User: The target is the bacterial molybdopterin synthase sulfur carrier subunit.

Target sequence: MKLRILFFASLRDASGVGEKQMDVEPGQSVADLWQGVSAGFEQLPAKVLCAVNQEYVDNDYLLQEGDIEVAFFPPVTGG

Starting binder sequence: SKEFRENIRAAMEAIEKILKKNKEFDESLMRSFALAIFQVVMRGVPREERKKTLRKYLRLFLEYAKKNYSEEDMKKIRKIVRRFLKKV

Predicted starting complex, target first:
Amino acid sequence: MKLRILFFASLRDASGVGEKQMDVEPGQSVADLWQGVSAGFEQLPAKVLCAVNQEYVDNDYLLQEGDIEVAFFPPVTGG
Amino acid sequence: SKEFRENIRAAMEAIEKILKKNKEFDESLMRSFALAIFQVVMRGVPREERKKTLRKYLRLFLEYAKKNYSEEDMKKIRKIVRRFLKKV
């Protein structure tokens, strides 16, 4: 499935992009997606805050058919 | 700058849309939104204009949140906003 992936604030700065499109397998977690898109960027955090189709989700959320957008926001320590 | 205006517009639009869809208050989410605004301002705004600009967009964030959350929750959000304003 095709996803539009949005990177905000420091995530945009470190990745060099604010938006990209990717083909992603359904059943992959948002954490797995983040690990894949953040690979090779030393300044990106291991965990981030995520919204899927504008709904806030835990990193364990499993991507499914009908998901079209994933937005990543910078993490907050202790949160 | 043009880059700042595009970045802050994108961030504020995303924040507004996410708040509208997420009626359950989550303090970590509010902190992340405030942090995102802070980071965009610090990167894109000259030092002498940062406090004024940060205050402007954090107030807009509060306006968006006010539409969706109780006064009790808003007290927590205002505390978060004040902490970020102190950093500038």

Expert: All structures and binding outcomes here are predictions from modeled target–binder complexes, not measurements.

User: What does the binder mutation I15F do?

Expert: Predicted binding is reduced. Ile15, in the binder's first helix, only grazes target Phe73. A bulkier ring may not fit there, but the mutant cannot be placed reliably enough to tell.

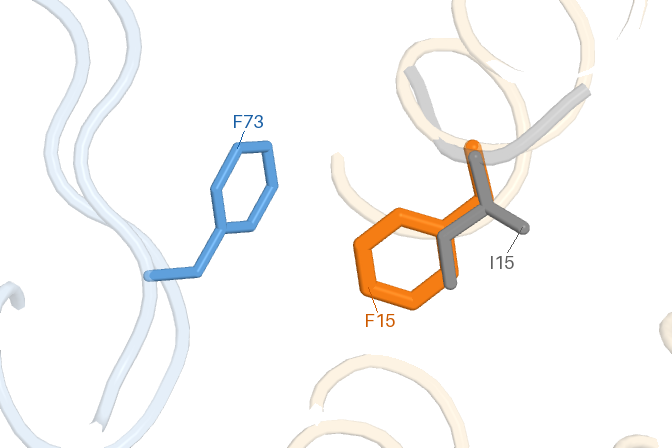
I15F beside target Phe73, with the old side chain gray, the new one orange and target residues blue. Only one of the repeated predictions is pictured each time, with dashes for its possible hydrogen bonds; the text counts only contacts that most of the models share.

User: What about N7G, I18R and N22Y together?

Expert: They are computed to be strongly unfavorable, leaving no dependable pose. Originally, binder Asn7 hydrogen-bonds to target Arg12, Ile18 rests against target Ala51, Gln54 and Phe73, and the loop's Asn22 hydrogen-bonds to the target backbone at Gln54 and Tyr56. Lost bonds or a charge in a largely nonpolar patch could be responsible.

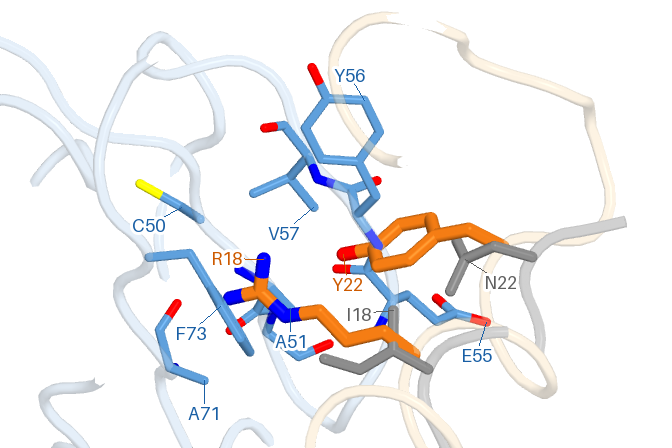
I18R and N22Y overlaid on the earlier pose, near target Ala51, Tyr56 and Phe73.

User: And I18W alone?

Expert: This mutant is far less likely to bind, by the model. Its placement is uncertain, but tryptophan is probably too large for the space isoleucine fills beside target Ala51 and Phe73.

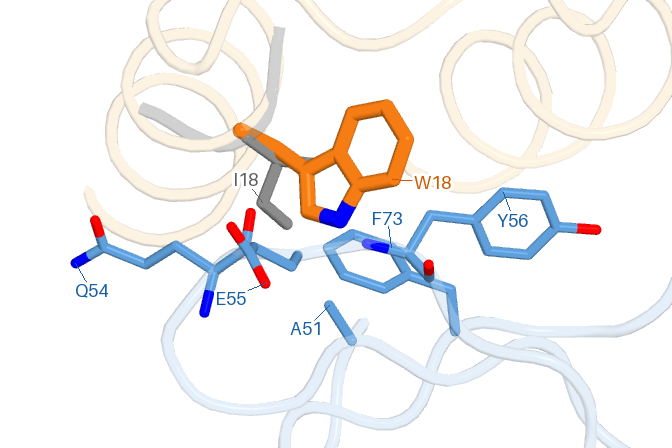
I18W overlaid on the earlier pose, near target Ala51, Gln54 and Phe73.

User: How does S28E fare?

Expert: Predicted binding is greatly improved, making this the running best. In the binder's second helix, Ser28 only skims target Leu49, Tyr56 and Val76, whereas Glu28 settles against Leu49. Glutamate's longer carbon stem may cover the leucine while its charge stays in water.

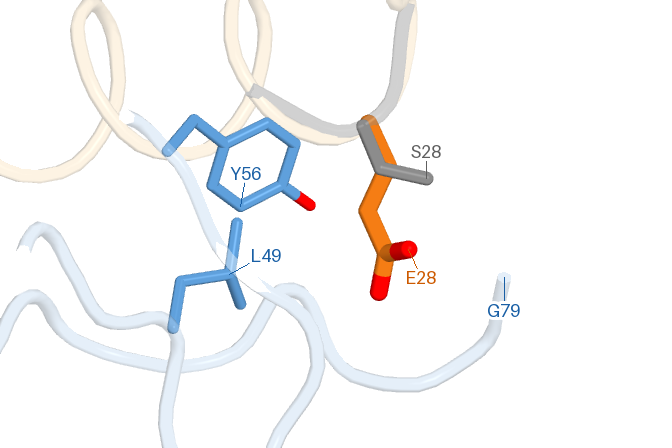
S28E with target Leu49, Tyr56 and Gly79.

User: What if I18V, L29H and F33E are added?

Expert: They are predicted to destabilize the complex severely, and no clear pose emerges. Binder Ile18 and Phe33 normally meet target Phe73, while Leu29 meets target Tyr56. Smaller or more polar replacements plausibly cover these rings poorly.

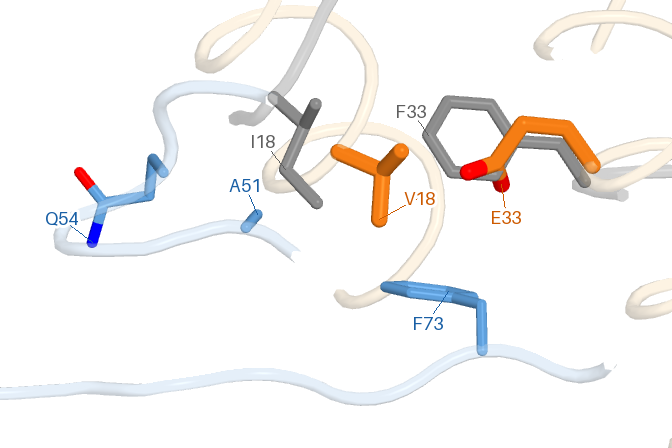
I18V and F33E overlaid on the earlier pose, near target Ala51, Gln54 and Phe73.

User: And D26V, F33M and L35M?

Expert: Predicted binding is sharply reduced. Beforehand, binder Asp26 in the loop touches target Tyr56, and binder Phe33 and Leu35 touch target Phe73 and Pro74, respectively. Flexible methionines may fit less snugly, but the new contacts are unresolved and no mutation can be singled out.

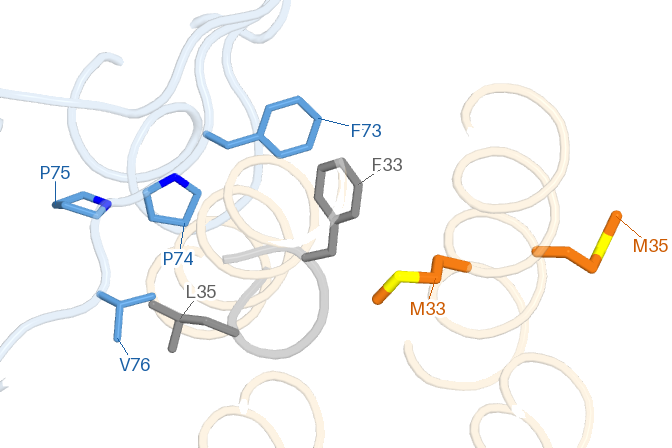
L35M and F33M overlaid on the earlier pose, near target Phe73 and Pro74.

User: What happens with A14V, R31Y and S32M?

Expert: The combination is computed to be highly unfavorable, with no reliable placement. In the running best, binder Ala14 contacts target Phe8, Arg31 contacts target Val76, and Ser32 lies against target Leu49 while hydrogen-bonding to the backbone of target Pro74. Methionine lacks that hydroxyl, and the added bulk may crowd the interface.

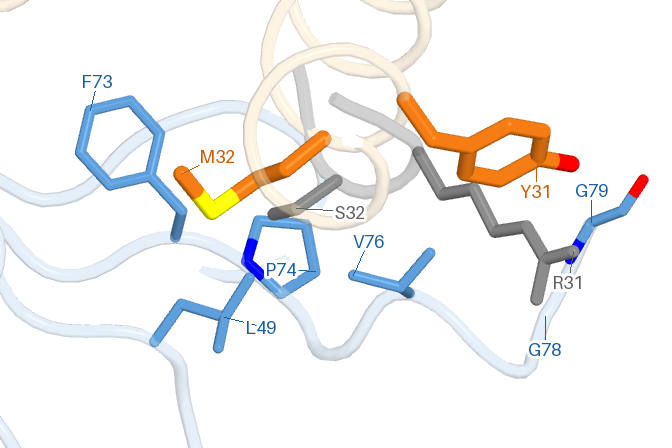
S32M and R31Y with target Leu49, Pro74 and Val76.

User: What does K17D do?

Expert: By the model, it makes the binder much less likely to bind. Both side chains at this first-helix position touch target Gln54, so the contacts do not explain it. Repulsion from nearby target Glu55 is one possibility.

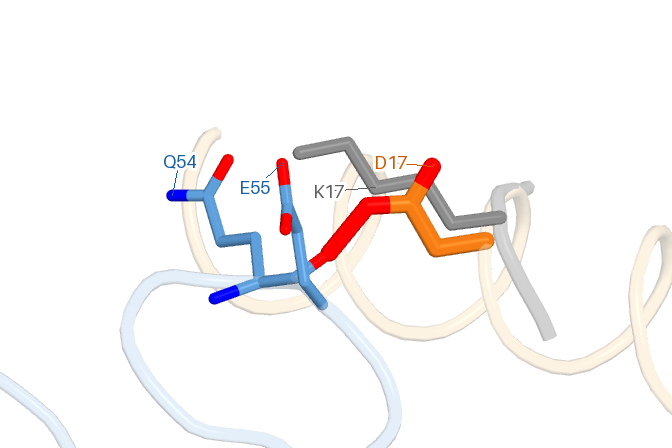
K17D near target Gln54 and Glu55, with the old binder overlaid on the new pose.

User: And R31V?

Expert: Predicted binding is greatly reduced. Valine keeps arginine's contact from the second helix to target Val76, leaving the cause unclear, though its branched side chain generally suits helices less well.

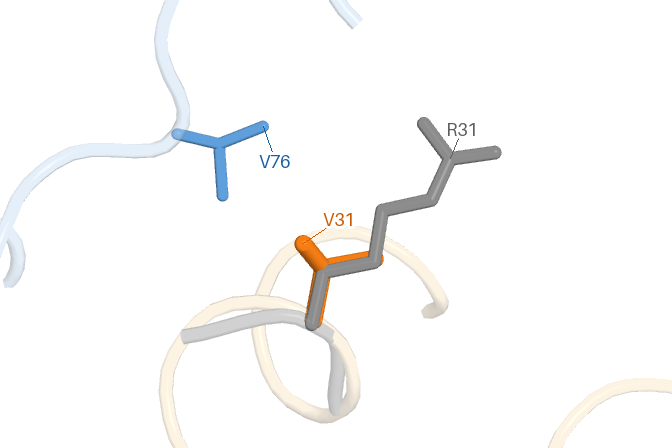
R31V beside target Val76.

User: How about Q39V?

Expert: It is predicted to destabilize the complex substantially. Binder Gln39, in the second helix, lies against target Ala9, Ser10 and Pro74 and hydrogen-bonds to Ser10's backbone and side chain. The mutant's pose is uncertain, but valine's side chain cannot form those bonds, which probably matters.

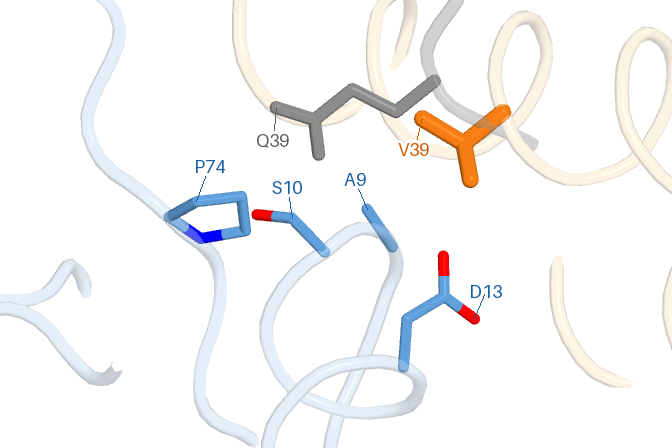
Q39V with target Ala9, Ser10 and Pro74.

User: What comes of K21S?

Expert: The mutation is computed to be very unfavorable. Binder Lys21, ending the first helix, touches target Gln54 and hydrogen-bonds to the backbone of target Asn53. The shorter serine bonds to Gln54's backbone instead. Binder Asn7 also loses its bond to target Arg12, and Gln39 its contact with target Pro74, suggesting a wider shift.

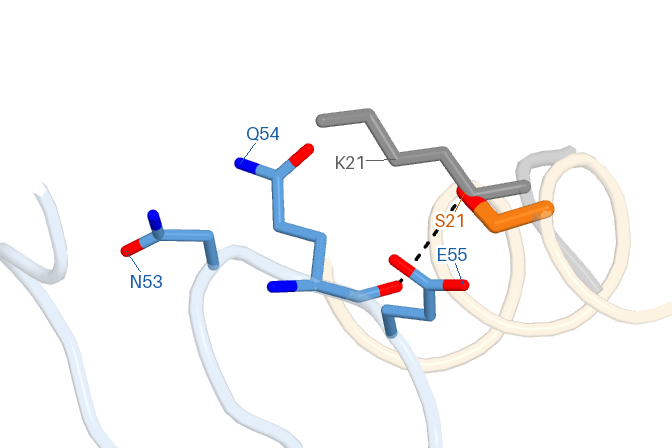
K21S with target Asn53, Gln54 and Glu55.

User: What about A10E, A11L and L35N?

Expert: Predicted binding is improved, and all three carry into the running best. Both first-helix alanines only brush target Phe8, whereas Glu10 forms a salt bridge with target Arg12 and Leu11 nestles against target Phe8 and Phe73. Binder position 35 trades target Pro74 for Val76, and binder Ala36 loses Pro74 too. The new charge pairing and nonpolar contact may together outweigh those losses.

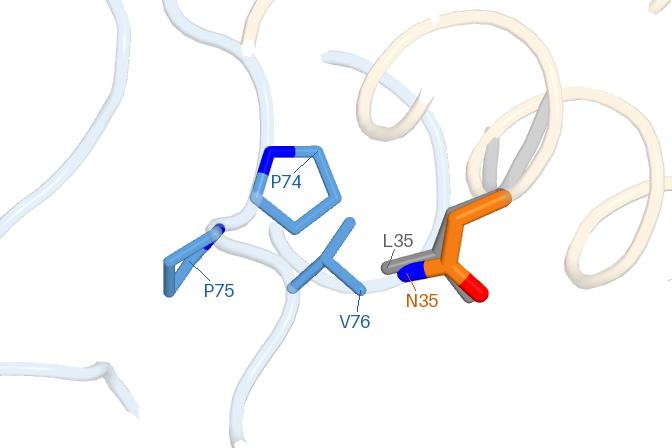
L35N with target Pro74, Pro75 and Val76.

User: And R43K?

Expert: Predicted binding is essentially unchanged, so the running best keeps Arg43 in its second helix. Lysine still touches target Asp13 but lacks arginine's salt bridge, suggesting that the bridge adds little.

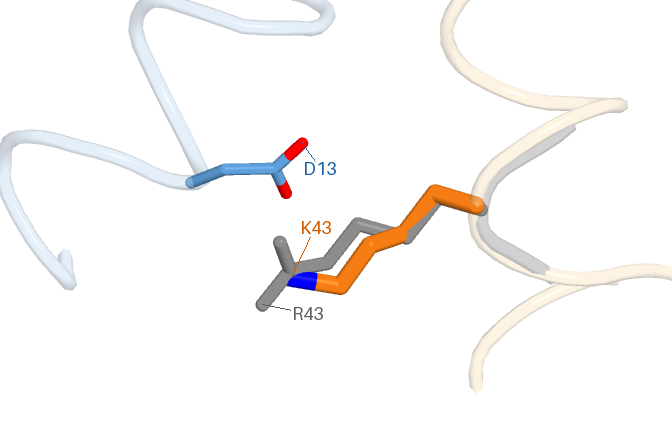
R43K beside target Asp13.

User: How do L11Y, N22K and Q39N fare?

Expert: This mutant is far less likely to bind, by the model, and its pose is unresolved. Tyrosine may crowd target Phe8 and Phe73, lysine may forfeit binder Asn22's bonds to the target backbone, and asparagine may fall short of target Ser10. Their effects cannot be separated.

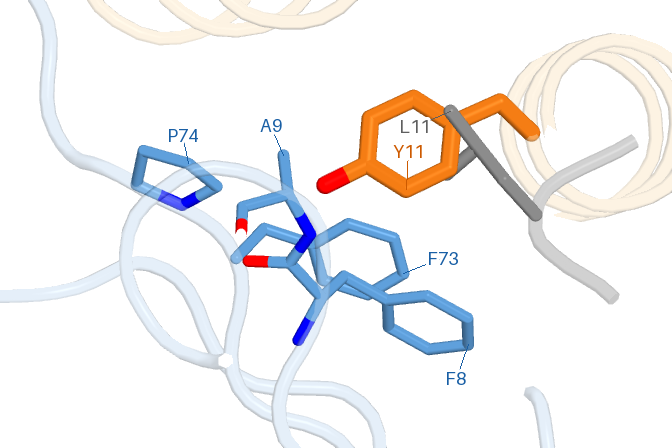
L11Y with target Phe8, Ala9 and Phe73.

User: What does K17Y do?

Expert: It is computed to be strongly unfavorable. Binder Lys17 now only grazes target Gln54, and the mutant has no trustworthy placement, so contacts offer little explanation. Since aspartate also fares badly, lysine's positive charge or flexibility may matter.

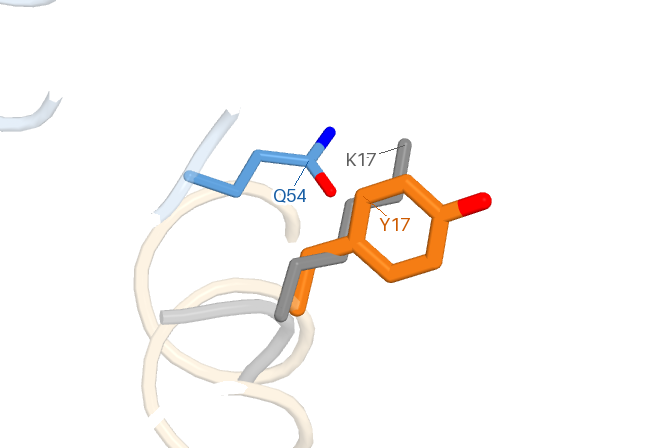
K17Y beside target Gln54.

User: And N35L?

Expert: Restoring leucine is predicted to stabilize the complex, giving a new running best. Binder Leu35 keeps asparagine's contact with target Val76 and adds Pro74, a good nonpolar match. Binder Ala36 regains target Pro74, and Leu29 reaches target Leu49. This suggests that the earlier gain comes from A10E, A11L or both, despite L35N.

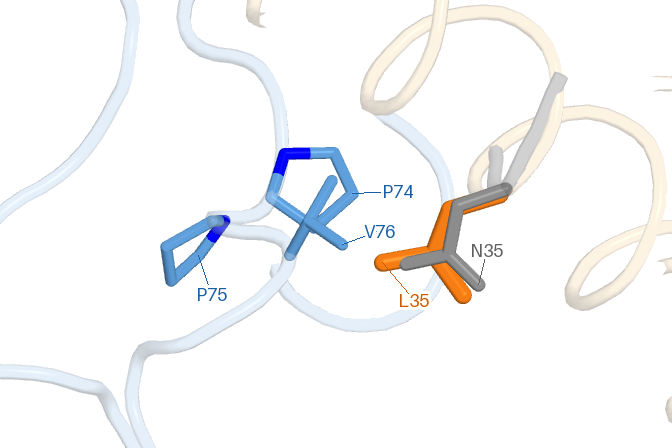
N35L with target Pro74, Pro75 and Val76.

User: What happens with E3D, I18N and E28D?

Expert: Predicted binding is steeply reduced, with no dependable pose. Binder Glu3 has no consistent target contact. The likelier causes are a polar asparagine facing target Ala51 and Phe73, or Asp28 being too short to reach target Leu49.

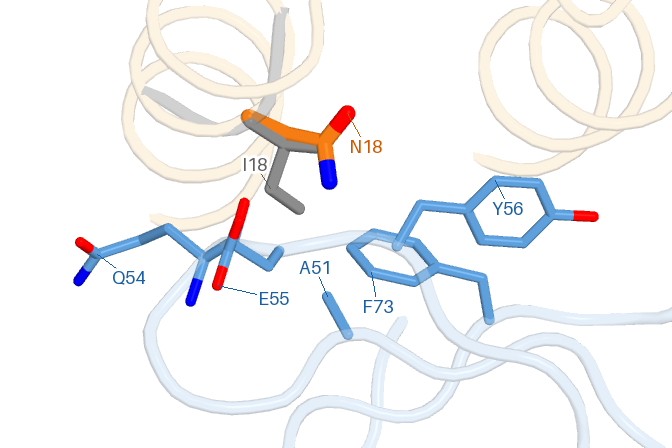
I18N overlaid on the earlier pose, near target Ala51, Gln54 and Phe73.

User: How about S32I?

Expert: It is predicted to destabilize the complex greatly. Isoleucine touches target Leu49, Phe73 and Val76 but gives up serine's hydrogen bond to the Pro74 backbone. Binder Asp26 and Leu29 also lose target Tyr56, and Leu35 loses target Pro74, as though the larger side chain pries its neighbors away.

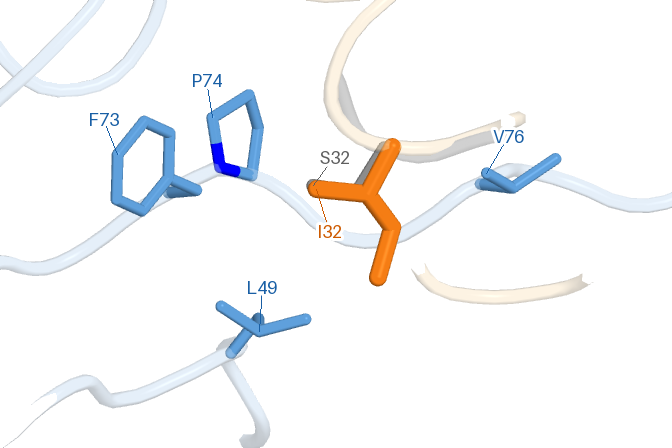
S32I with target Leu49, Phe73, Pro74 and Val76.

User: And A14Y, N22K and E28V?

Expert: Together they are computed to be highly unfavorable. Where binder Ala14 meets only target Phe8, tyrosine also reaches target Leu6, Gln54, Ala71 and Phe73 and hydrogen-bonds to Glu69. Binder Glu10 gains contact with target Phe8 and a salt bridge to target Arg4, while Lys22 retains target Tyr56. However, binder Val28 scarcely reaches target Leu49, Lys21 loses target Gln54, and Asp26 loses target Tyr56. The new contacts apparently fail to compensate.

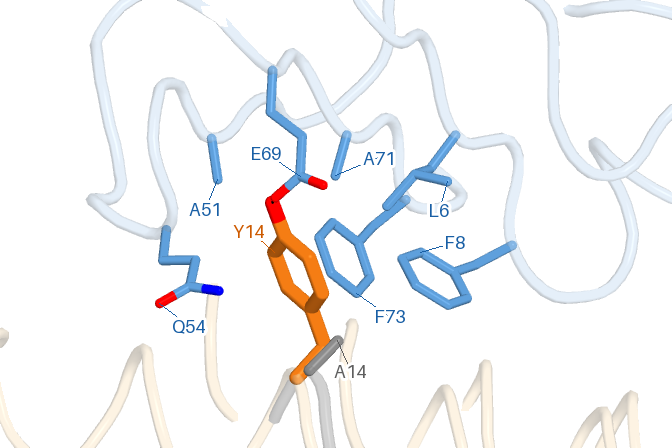
A14Y with target Leu6, Phe8, Glu69 and Phe73.

User: Which design is best overall?

Expert: The one carrying A10E, A11L and S28E. Its modeled interface is confident, and predicted binding is greatly improved over the start.

Final binder sequence: SKEFRENIRELMEAIEKILKKNKEFDEELMRSFALAIFQVVMRGVPREERKKTLRKYLRLFLEYAKKNYSEEDMKKIRKIVRRFLKKV

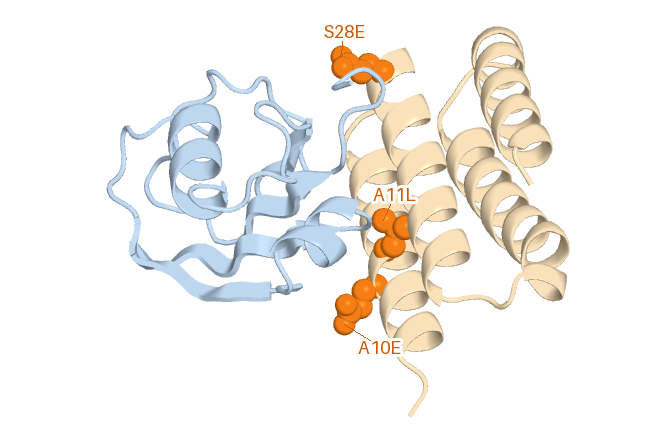
The final complex, with the target pale blue, the binder pale orange and side chains that differ from the start as orange spheres.

User: What does this target want from a binder?

Expert: The predictions favor fitted nonpolar side chains: binder Leu11, Ala14, Ile18 and Phe33 over target Phe8 and Phe73, Leu29 against target Leu49 and Tyr56, and Leu35 and Ala36 on target Pro74. Around these, they favor a long Glu28 reaching target Leu49, a small Ser32 bonding to the target's Pro74 backbone, Gln39 bonding to target Ser10, and long, positive side chains at binder positions 17, 21 and 31. Binder position 43 accepts arginine or lysine. Binder Glu10's role is less certain, since its salt bridge does not persist in the final model.

The predictions argue against bulky rings at binder positions 15 and 18, asparagine at 35, and trading the hydrogen bonds at 32 or 39 for nonpolar side chains, even where that adds contacts.